Mutational analysis of a minibinder against Lentibacillus shikimate kinase

The target was shikimate kinase from Lentibacillus, with the sequence: MRCIYLIGFMGSGKTTVAKETGQLLGWRVIDLDQEIEERFGRISDIFKRKGEHAFRCFESEVLEAVRGDDIIVSTGGGIVENKKNVDYMNYNGYVIHLQASFKEISKRLKNDTDRPLWNNGQKKQRELYTKRLSLYHQAAHFNLSTDCQTPEEIACQIAKLSKSFE

The starting design was a 79-residue minibinder: SAQYLAEFVLKEKAEFLRELKGKGVSKEERKKYIRPKQAKIIYKGYKKSPDSKEFMKLFKEVLELSGLSFEEFKKLANQ

The predicted pose of the binder on its target:
């Protein structure tokens, strides 16, 4: 009776790894951002019309609605900023942090120049990364480096970990 | 197994802490990256295999890199 929650910075590959892991294990795959959008509308519209606080409330509501066994959950990069989300994920399952180095994140997001969070200069980008890295390490049971690995290789590692869960 | 999970965490922490040290991150700051959750997993594996030479080498390295004494580590694991 376990859920696996994937956390990590934007561009860490959470959604792809969740899909690959679900295929390996025969588990159901849930993308929380997609669940939020199905219930409450497009995330960009939520931020524009109701603000970030409302989005974080919807995120928690959708997170807590996930129930059942053998589920891989891909989460948004900011889910760890609310301690109650972290407490829920740790109580209900195992939390795995997909850690991409700042160098890899910068490389992957270089062509995505329209991201507001990433367009504030390298100093602010590094500050956001450092803050989030601390939060991910606080939240996770396991941290997996994604640097120089394919999503399939990472999924195999997660599958192997899951065989040791109680 | 509990030992497998503990070894996984130790290998990841050793690599991460070596990288932080190489970047000049202080020992005090590196200590913050050994959280109670990881300490619990490591300690459970330690209790299952206290005589494993390879496990203990890696465990001692992580303690040194993080600046944690074994007693401080036990306190974290038992929170």
């Amino acid at each position: 009776m376990r859920c696996i929650y994937l956390i990590g910075f934007m561009g860490s590959g959470k959604t792809t790894v969740a899909k690959e892991t679900g295929q390996l294990l025969g588990w159901r795959v849930i993308d929380l951002d997609q669940e939020i959008e199905e219930r409450f509308g497009r995330i960009s519209d939520i931020f524009k019309r109701k603000g970030e606080h409302a989005f974080r409330c919807f995120e928690s509501e959708v997170l807590e609605a996930v129930r059942g066994d053998d589920i891989i959950v891909s989460t948004g990069g900011g889910i760890v900023e609310n301690k109650k989300n972290v407490d829920y994920m740790n109580y209900n399952g195992y939390v795995i942090h997909l850690q991409a180095s700042f160098k890899e994140i910068s490389k992957r997001l270089k062509n995505d120049t329209d991201r507001p969070l990433w367009n504030n200069g390298q100093k602010k980008q590094r500050e956001l990364y450092t803050k989030r890295l601390s939060l991910y390490h606080q939240a996770a049971h396991f941290n997996l480096s994604t640097d120089c690995q394919t999503p399939e290789e990472i999924a195999c590692q997660i599958a192997k970990l899951s065989k040791s869960f109680e | 197994s509990a030992q497998y999970l503990a070894e996984f965490v130790l290998k990841e922490k050793a690599e991460f802490l070596r990288e932080l040290k190489g970047k000049g991150v202080s020992k005090e700051e590196r200590k913050k990256y050994i959280r109670p959750k990881q300490a619990k997993i490591i300690y459970k594996g330690y209790k299952k295999s206290p005589d494993s030479k390879e496990f203990m080498k890696l465990f001692k390295e992580v303690l040194e890199l993080s600046g944690l004494s074994f007693e401080e580590f036990k306190k974290l694991a038992n929170q």

Binding was never measured, and all structures and outcomes described here were computational predictions.

The first candidate, Y4W/F8D, changed two residues in binder helix 1, where Y4 lay against target K160 and L161, and F8 against target F142, L144 and L161. Predicted binding became much worse. The binder could not be placed on the target reliably, so no new contacts were assigned. A charged aspartate facing a nonpolar patch was a plausible cause, but its effect could not be separated from that of the bulkier tryptophan.

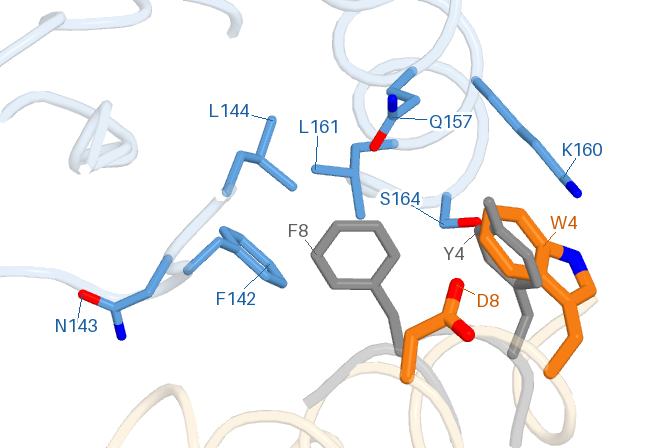
Y4W/F8D near target F142, L144, K160 and L161, with old side chains in gray, new ones in orange and target residues in blue. Each close-up shows one of several predicted models, with close polar atoms joined by dashes; some don't hold up in repeat predictions, and the text doesn't count them.

V9A/R35Q/P50L altered V9 in helix 1, which contacted target F142, and two loop residues: R35, which contacted target Q138, and P50, which had no consistent partner. Its predicted affinity came out ahead of the starting design, and all three mutations were carried forward. A9 only grazed F142, Q35 stayed against Q138, and L50 remained off the interface. These contacts did not explain the gain, and no single mutation could be credited.

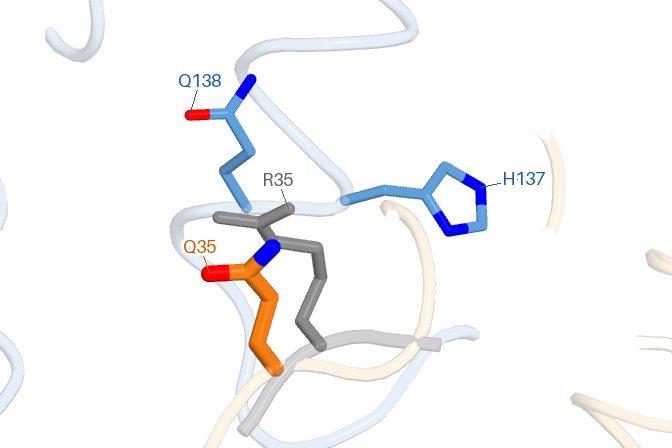
R35Q beside target H137 and Q138.

Y4E put an acidic side chain in place of the ring that rested on target K160 and L161. The modelled consequence was a loss in binding relative to the best design so far. E4 formed a hydrogen bond to target S164 but gave up both earlier contacts. The new bond probably did not make up for a ring covering the leucine and the nonpolar stem of the lysine.

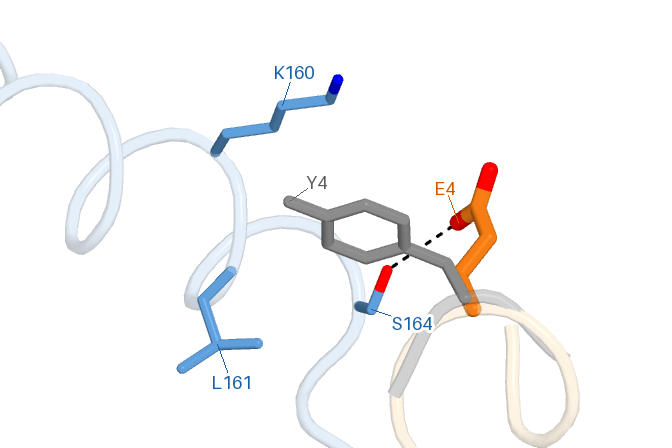
Y4E with target K160, L161 and S164.

L5I changed the shape of a helix 1 residue seated among target F142, L161, S164 and F165. The mutation weakened predicted binding. I5 no longer reached F165, and binder Y4 lost its contact with L161. Isoleucine branches closer to the backbone than leucine, which suggested that this site depended on shape as well as hydrophobicity.

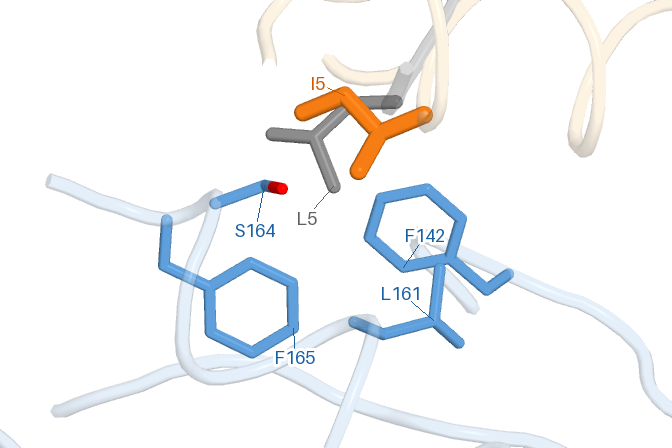
L5I among target F142, L161, S164 and F165.

L5M/A9W replaced the same leucine together with the alanine that lightly touched target F142. The pair made for a much worse binder in the prediction. M5 kept target F142, S164 and F165 but lost L161, while W9 lay against F142 and hydrogen-bonded to the backbone of target H141. The missing L161 contact, crowding by the tryptophan, or both may have outweighed the added bond.

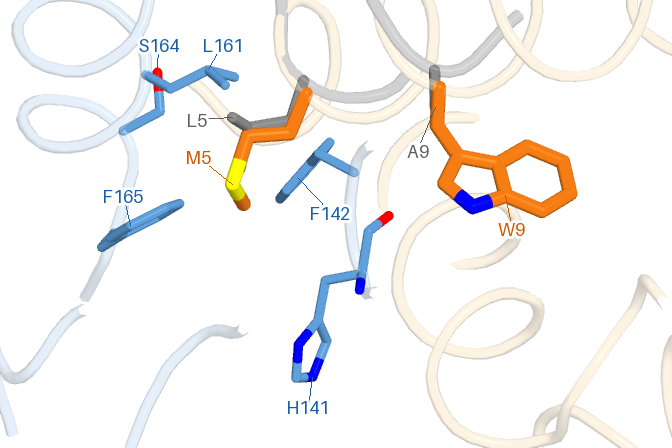
L5M/A9W with target H141, F142, L161, S164 and F165.

S1F placed an aromatic ring at the binder's N-terminus, where serine made a backbone hydrogen bond to target S164. According to the model, it likely diminished binding by a large margin. F1 rested against S164, but the hydrogen bond was gone. A bulky nonpolar group was probably a poor substitute at this small polar site.

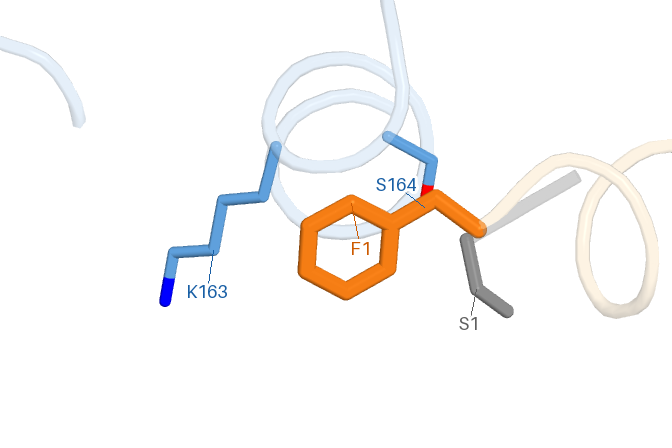
S1F beside target K163 and S164.

K13H altered a helix 1 lysine that, in the best design so far, only brushed target H137 and N143. Predicted binding stayed about where it was, and the mutation was not kept. H13 retained just a faint contact with N143, consistent with one marginally engaged side chain replacing another.

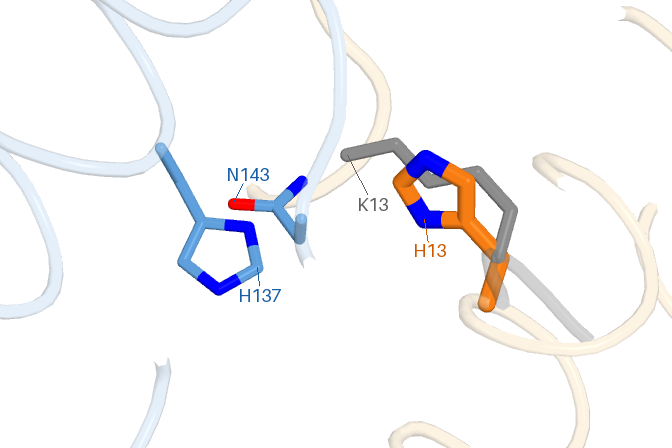
K13H near target H137 and N143.

L5R introduced a positive charge where leucine met target F142, L161, S164 and F165. Set against the best design so far, its computed affinity came out behind. R5 hydrogen-bonded to the S164 backbone and kept F142 and F165, but it lost L161, and binder S1 lost its own bond to S164. As with the earlier replacements at this position, incomplete coverage of the largely nonpolar patch was a likely cost.

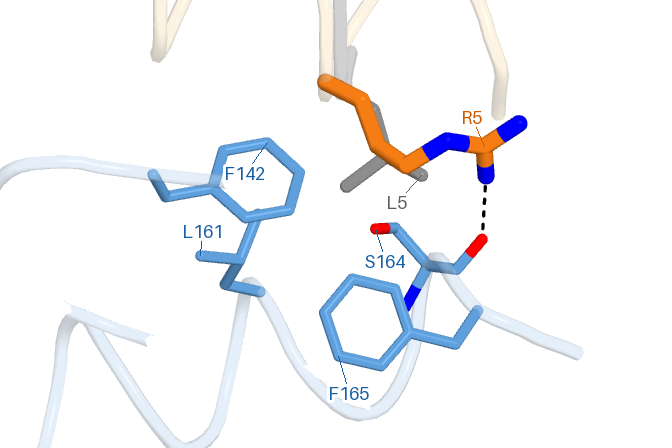
L5R among target F142, L161, S164 and F165.

F8A removed the helix 1 ring that at this stage lay on target L144 and L161. It made essentially no difference to modelled complex formation, and F8 was retained. A8 scarcely reached L161, while binder K13 gained a hydrogen bond to the backbone of target H137. Either the ring contributed little or the new bond offset its loss, so removal of the ring alone was unlikely to account for the Y4W/F8D result.

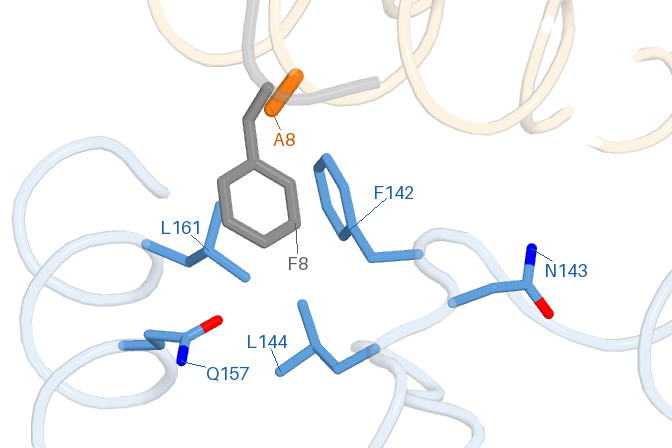
F8A with target F142, L144 and L161.

R30L exchanged a charged residue for a nonpolar one in helix 2, at a position with no persistent target contact. It improved predicted binding and was carried forward. L30 did not engage the target either, although binder A9 now sat more firmly on target F142. The benefit was presumably indirect, perhaps arising from a change in how the binder's helices settled together.

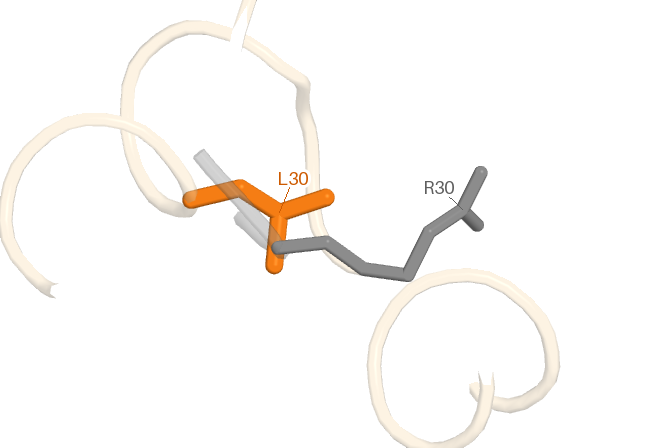
R30L in the binder, with no target residue close enough to be drawn.

Y4M/L5A changed the neighbouring residues that together covered target F142, K160, L161, S164 and F165. The result was expected to be a far poorer binder. M4 only skimmed K160 and S164, and A5 kept F142 alone. The bond from binder S1 to S164 also disappeared, as did a contact between binder K32 and target Q138. Neither new residue reached L161, and stripping so much nonpolar surface probably loosened this end of helix 1.

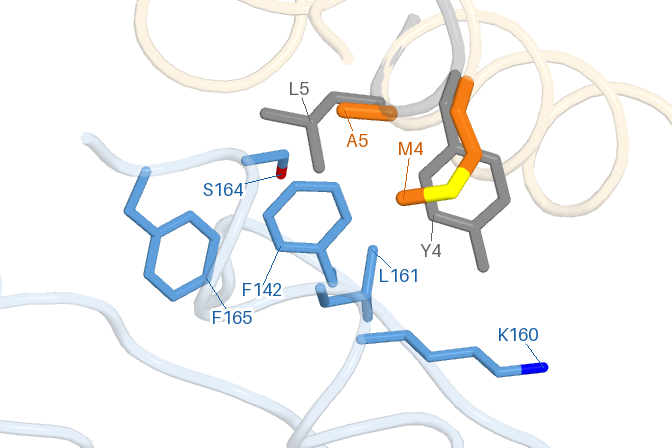
Y4M/L5A with target F142, K160, L161, S164 and F165.

K13P/K32Q/Q38R spanned helices 1, 2 and 3. Binder K13 lightly touched target H137 and N143, K32 leaned on target Q138, and Q38 hydrogen-bonded to the backbone of target H137 and A140. The model indicated that the combination likely reduced binding sharply. P13 had no stable contact, whereas Q32 and R38 preserved those of their predecessors. Nearby, binder Q35 and K37 traded contacts with target Q138 and N90 for new hydrogen bonds to target N90 and A139. Proline, which disrupts helical hydrogen bonding, was a likely culprit, although it was not tested alone.

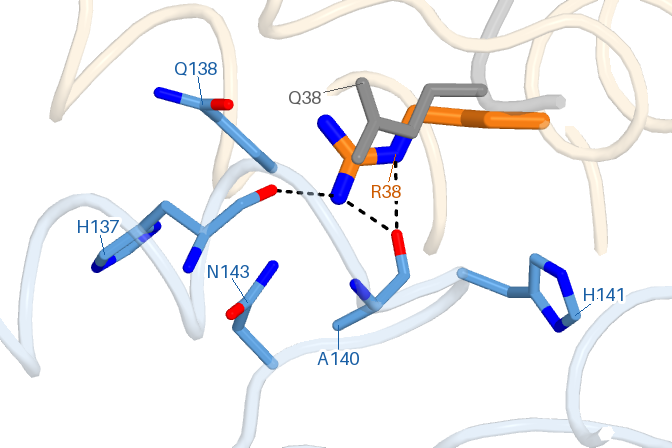
Q38R with target H137, Q138, A140, H141 and N143.

Y4L/F16Y/Y33E changed three aromatic residues: Y4 on target K160 and L161, F16 of helix 1 on target L133 and H137, and Y33 of helix 2, which hydrogen-bonded to target S134 and lay across S134, H137 and Q138. Predicted binding got worse. L4 kept only K160, Y16 kept only H137, and E33 disengaged. Binder K32 also lost Q138, while binder K37 picked up target A140. Reduced packing was the probable cause, though the share of each site was unresolved.

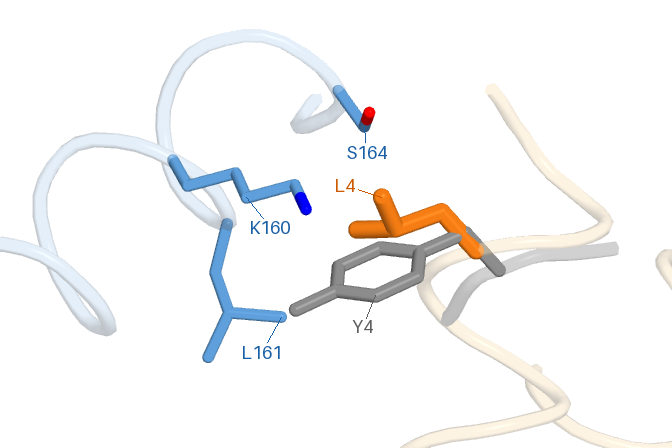
Y4L beside target K160, L161 and S164.

E12M replaced a helix 1 glutamate that hydrogen-bonded to target H137 and N143 and rested against the latter. Its predicted affinity fell far behind that of the best design so far. M12 still touched N143 but formed neither bond, and binder K32 lost its contact with target Q138. A long nonpolar side chain may have been ill suited to these polar neighbours.

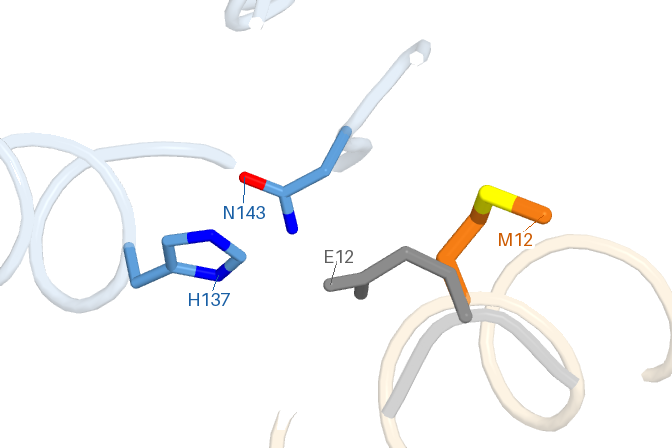
E12M near target H137 and N143.

E12S/K37V shortened the same glutamate and replaced a helix 3 lysine that contacted target N90, A139 and H141 and hydrogen-bonded to the backbone of target Q138 and A139. The computed effect on complex formation was a gain, and both mutations were kept. S12 barely reached target N143, and V37 contacted only N90. However, binder K13 and Q38 gained hydrogen bonds to the backbone of target H137 and Q138, respectively. The smaller side chains may have let these neighbours approach more closely, though neither mutation was isolated. The glutamate's bonds were evidently dispensable in this pairing, suggesting that the methionine penalty owed something to its nonpolar bulk.

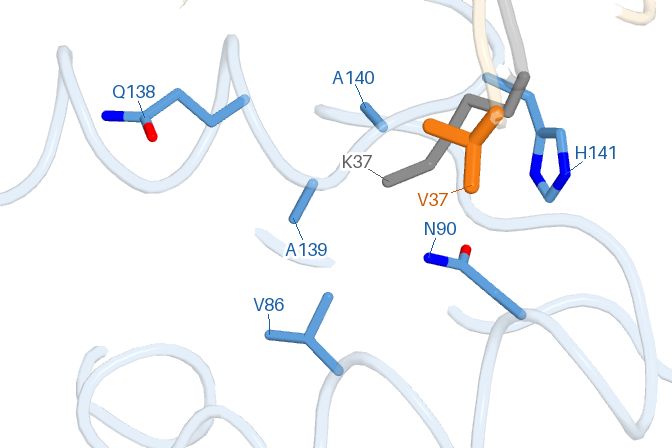
K37V with target N90, Q138, A139, A140 and H141.

K32Y put a ring in place of the helix 2 lysine that lay along target Q138. It weakened modelled binding. Y32 made only glancing contact with Q138, possibly because the rigid ring could not follow the surface as the flexible lysine had.

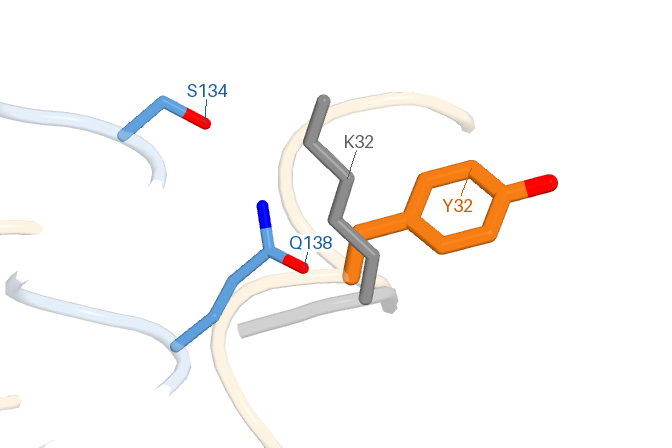
K32Y near target S134 and Q138.

Y33N shortened the tyrosine that hydrogen-bonded to target S134 and covered S134, H137 and Q138. It made for a worse predicted binder. N33 had only faint contact with those residues, the hydrogen bond was lost, and binder K32 came away from Q138. In line with the candidate containing Y33E, a smaller polar residue seemed unable to replace the ring's reach and broad surface.

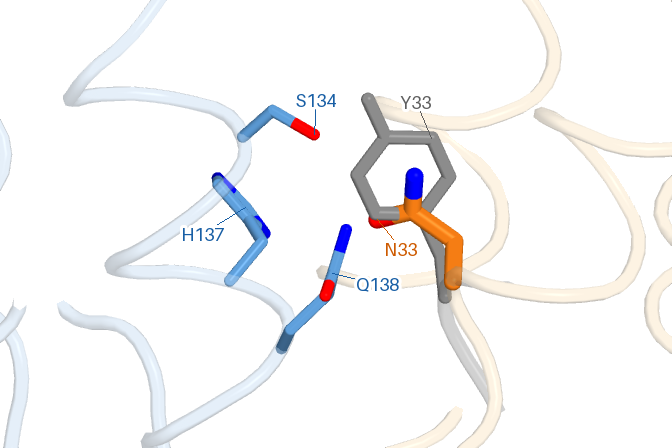
Y33N with target S134, H137 and Q138.

The best design overall carried V9A/E12S/R30L/R35Q/K37V/P50L. It was predicted to bind far better than the starting design, and its interface was modelled with confidence. Its sequence was: SAQYLAEFALKSKAEFLRELKGKGVSKEELKKYIQPVQAKIIYKGYKKSLDSKEFMKLFKEVLELSGLSFEEFKKLANQ

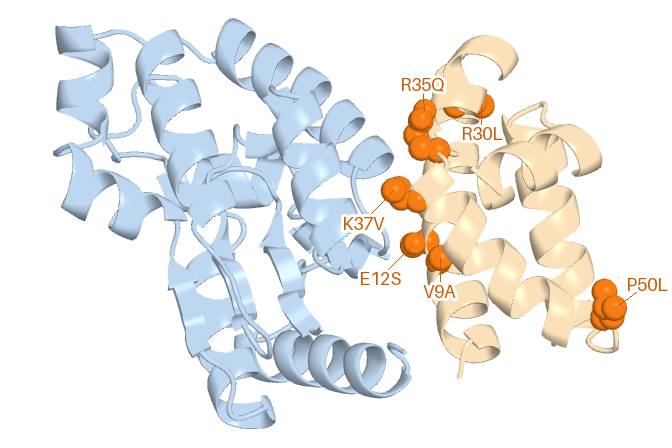
The final complex, with the target in pale blue, the binder in pale orange and side chains that differ from the start as orange spheres.

Taken together, the predictions favored a binder that covered the target's F142, L161 and F165 patch with well-fitted hydrophobic side chains. This meant leucine at binder position 5, flanked by tyrosine at 4 over target K160 and L161, and serine at 1 with its backbone bond to target S164. Binder F8 and A9 bordered the patch, with position 8 tolerating alanine. Along target residues 133 to 140, the predictions favored tyrosine at 33 and a flexible lysine at 32, and the best design reached the target backbone through hydrogen bonds from K13 and Q38. Binder F16 and I41 added packing, the latter on target H141 and F142, but were not tested individually. Smaller residues at 12 and 37 were favored as a pair, as was leucine at 30, outside the interface. The changes to avoid, by these predictions, were glutamate at 4, a charge or altered branching at 5, a bulky ring at 1 or 32, a long nonpolar residue at 12, loss of the ring at 33 and, less certainly, proline within helix 1.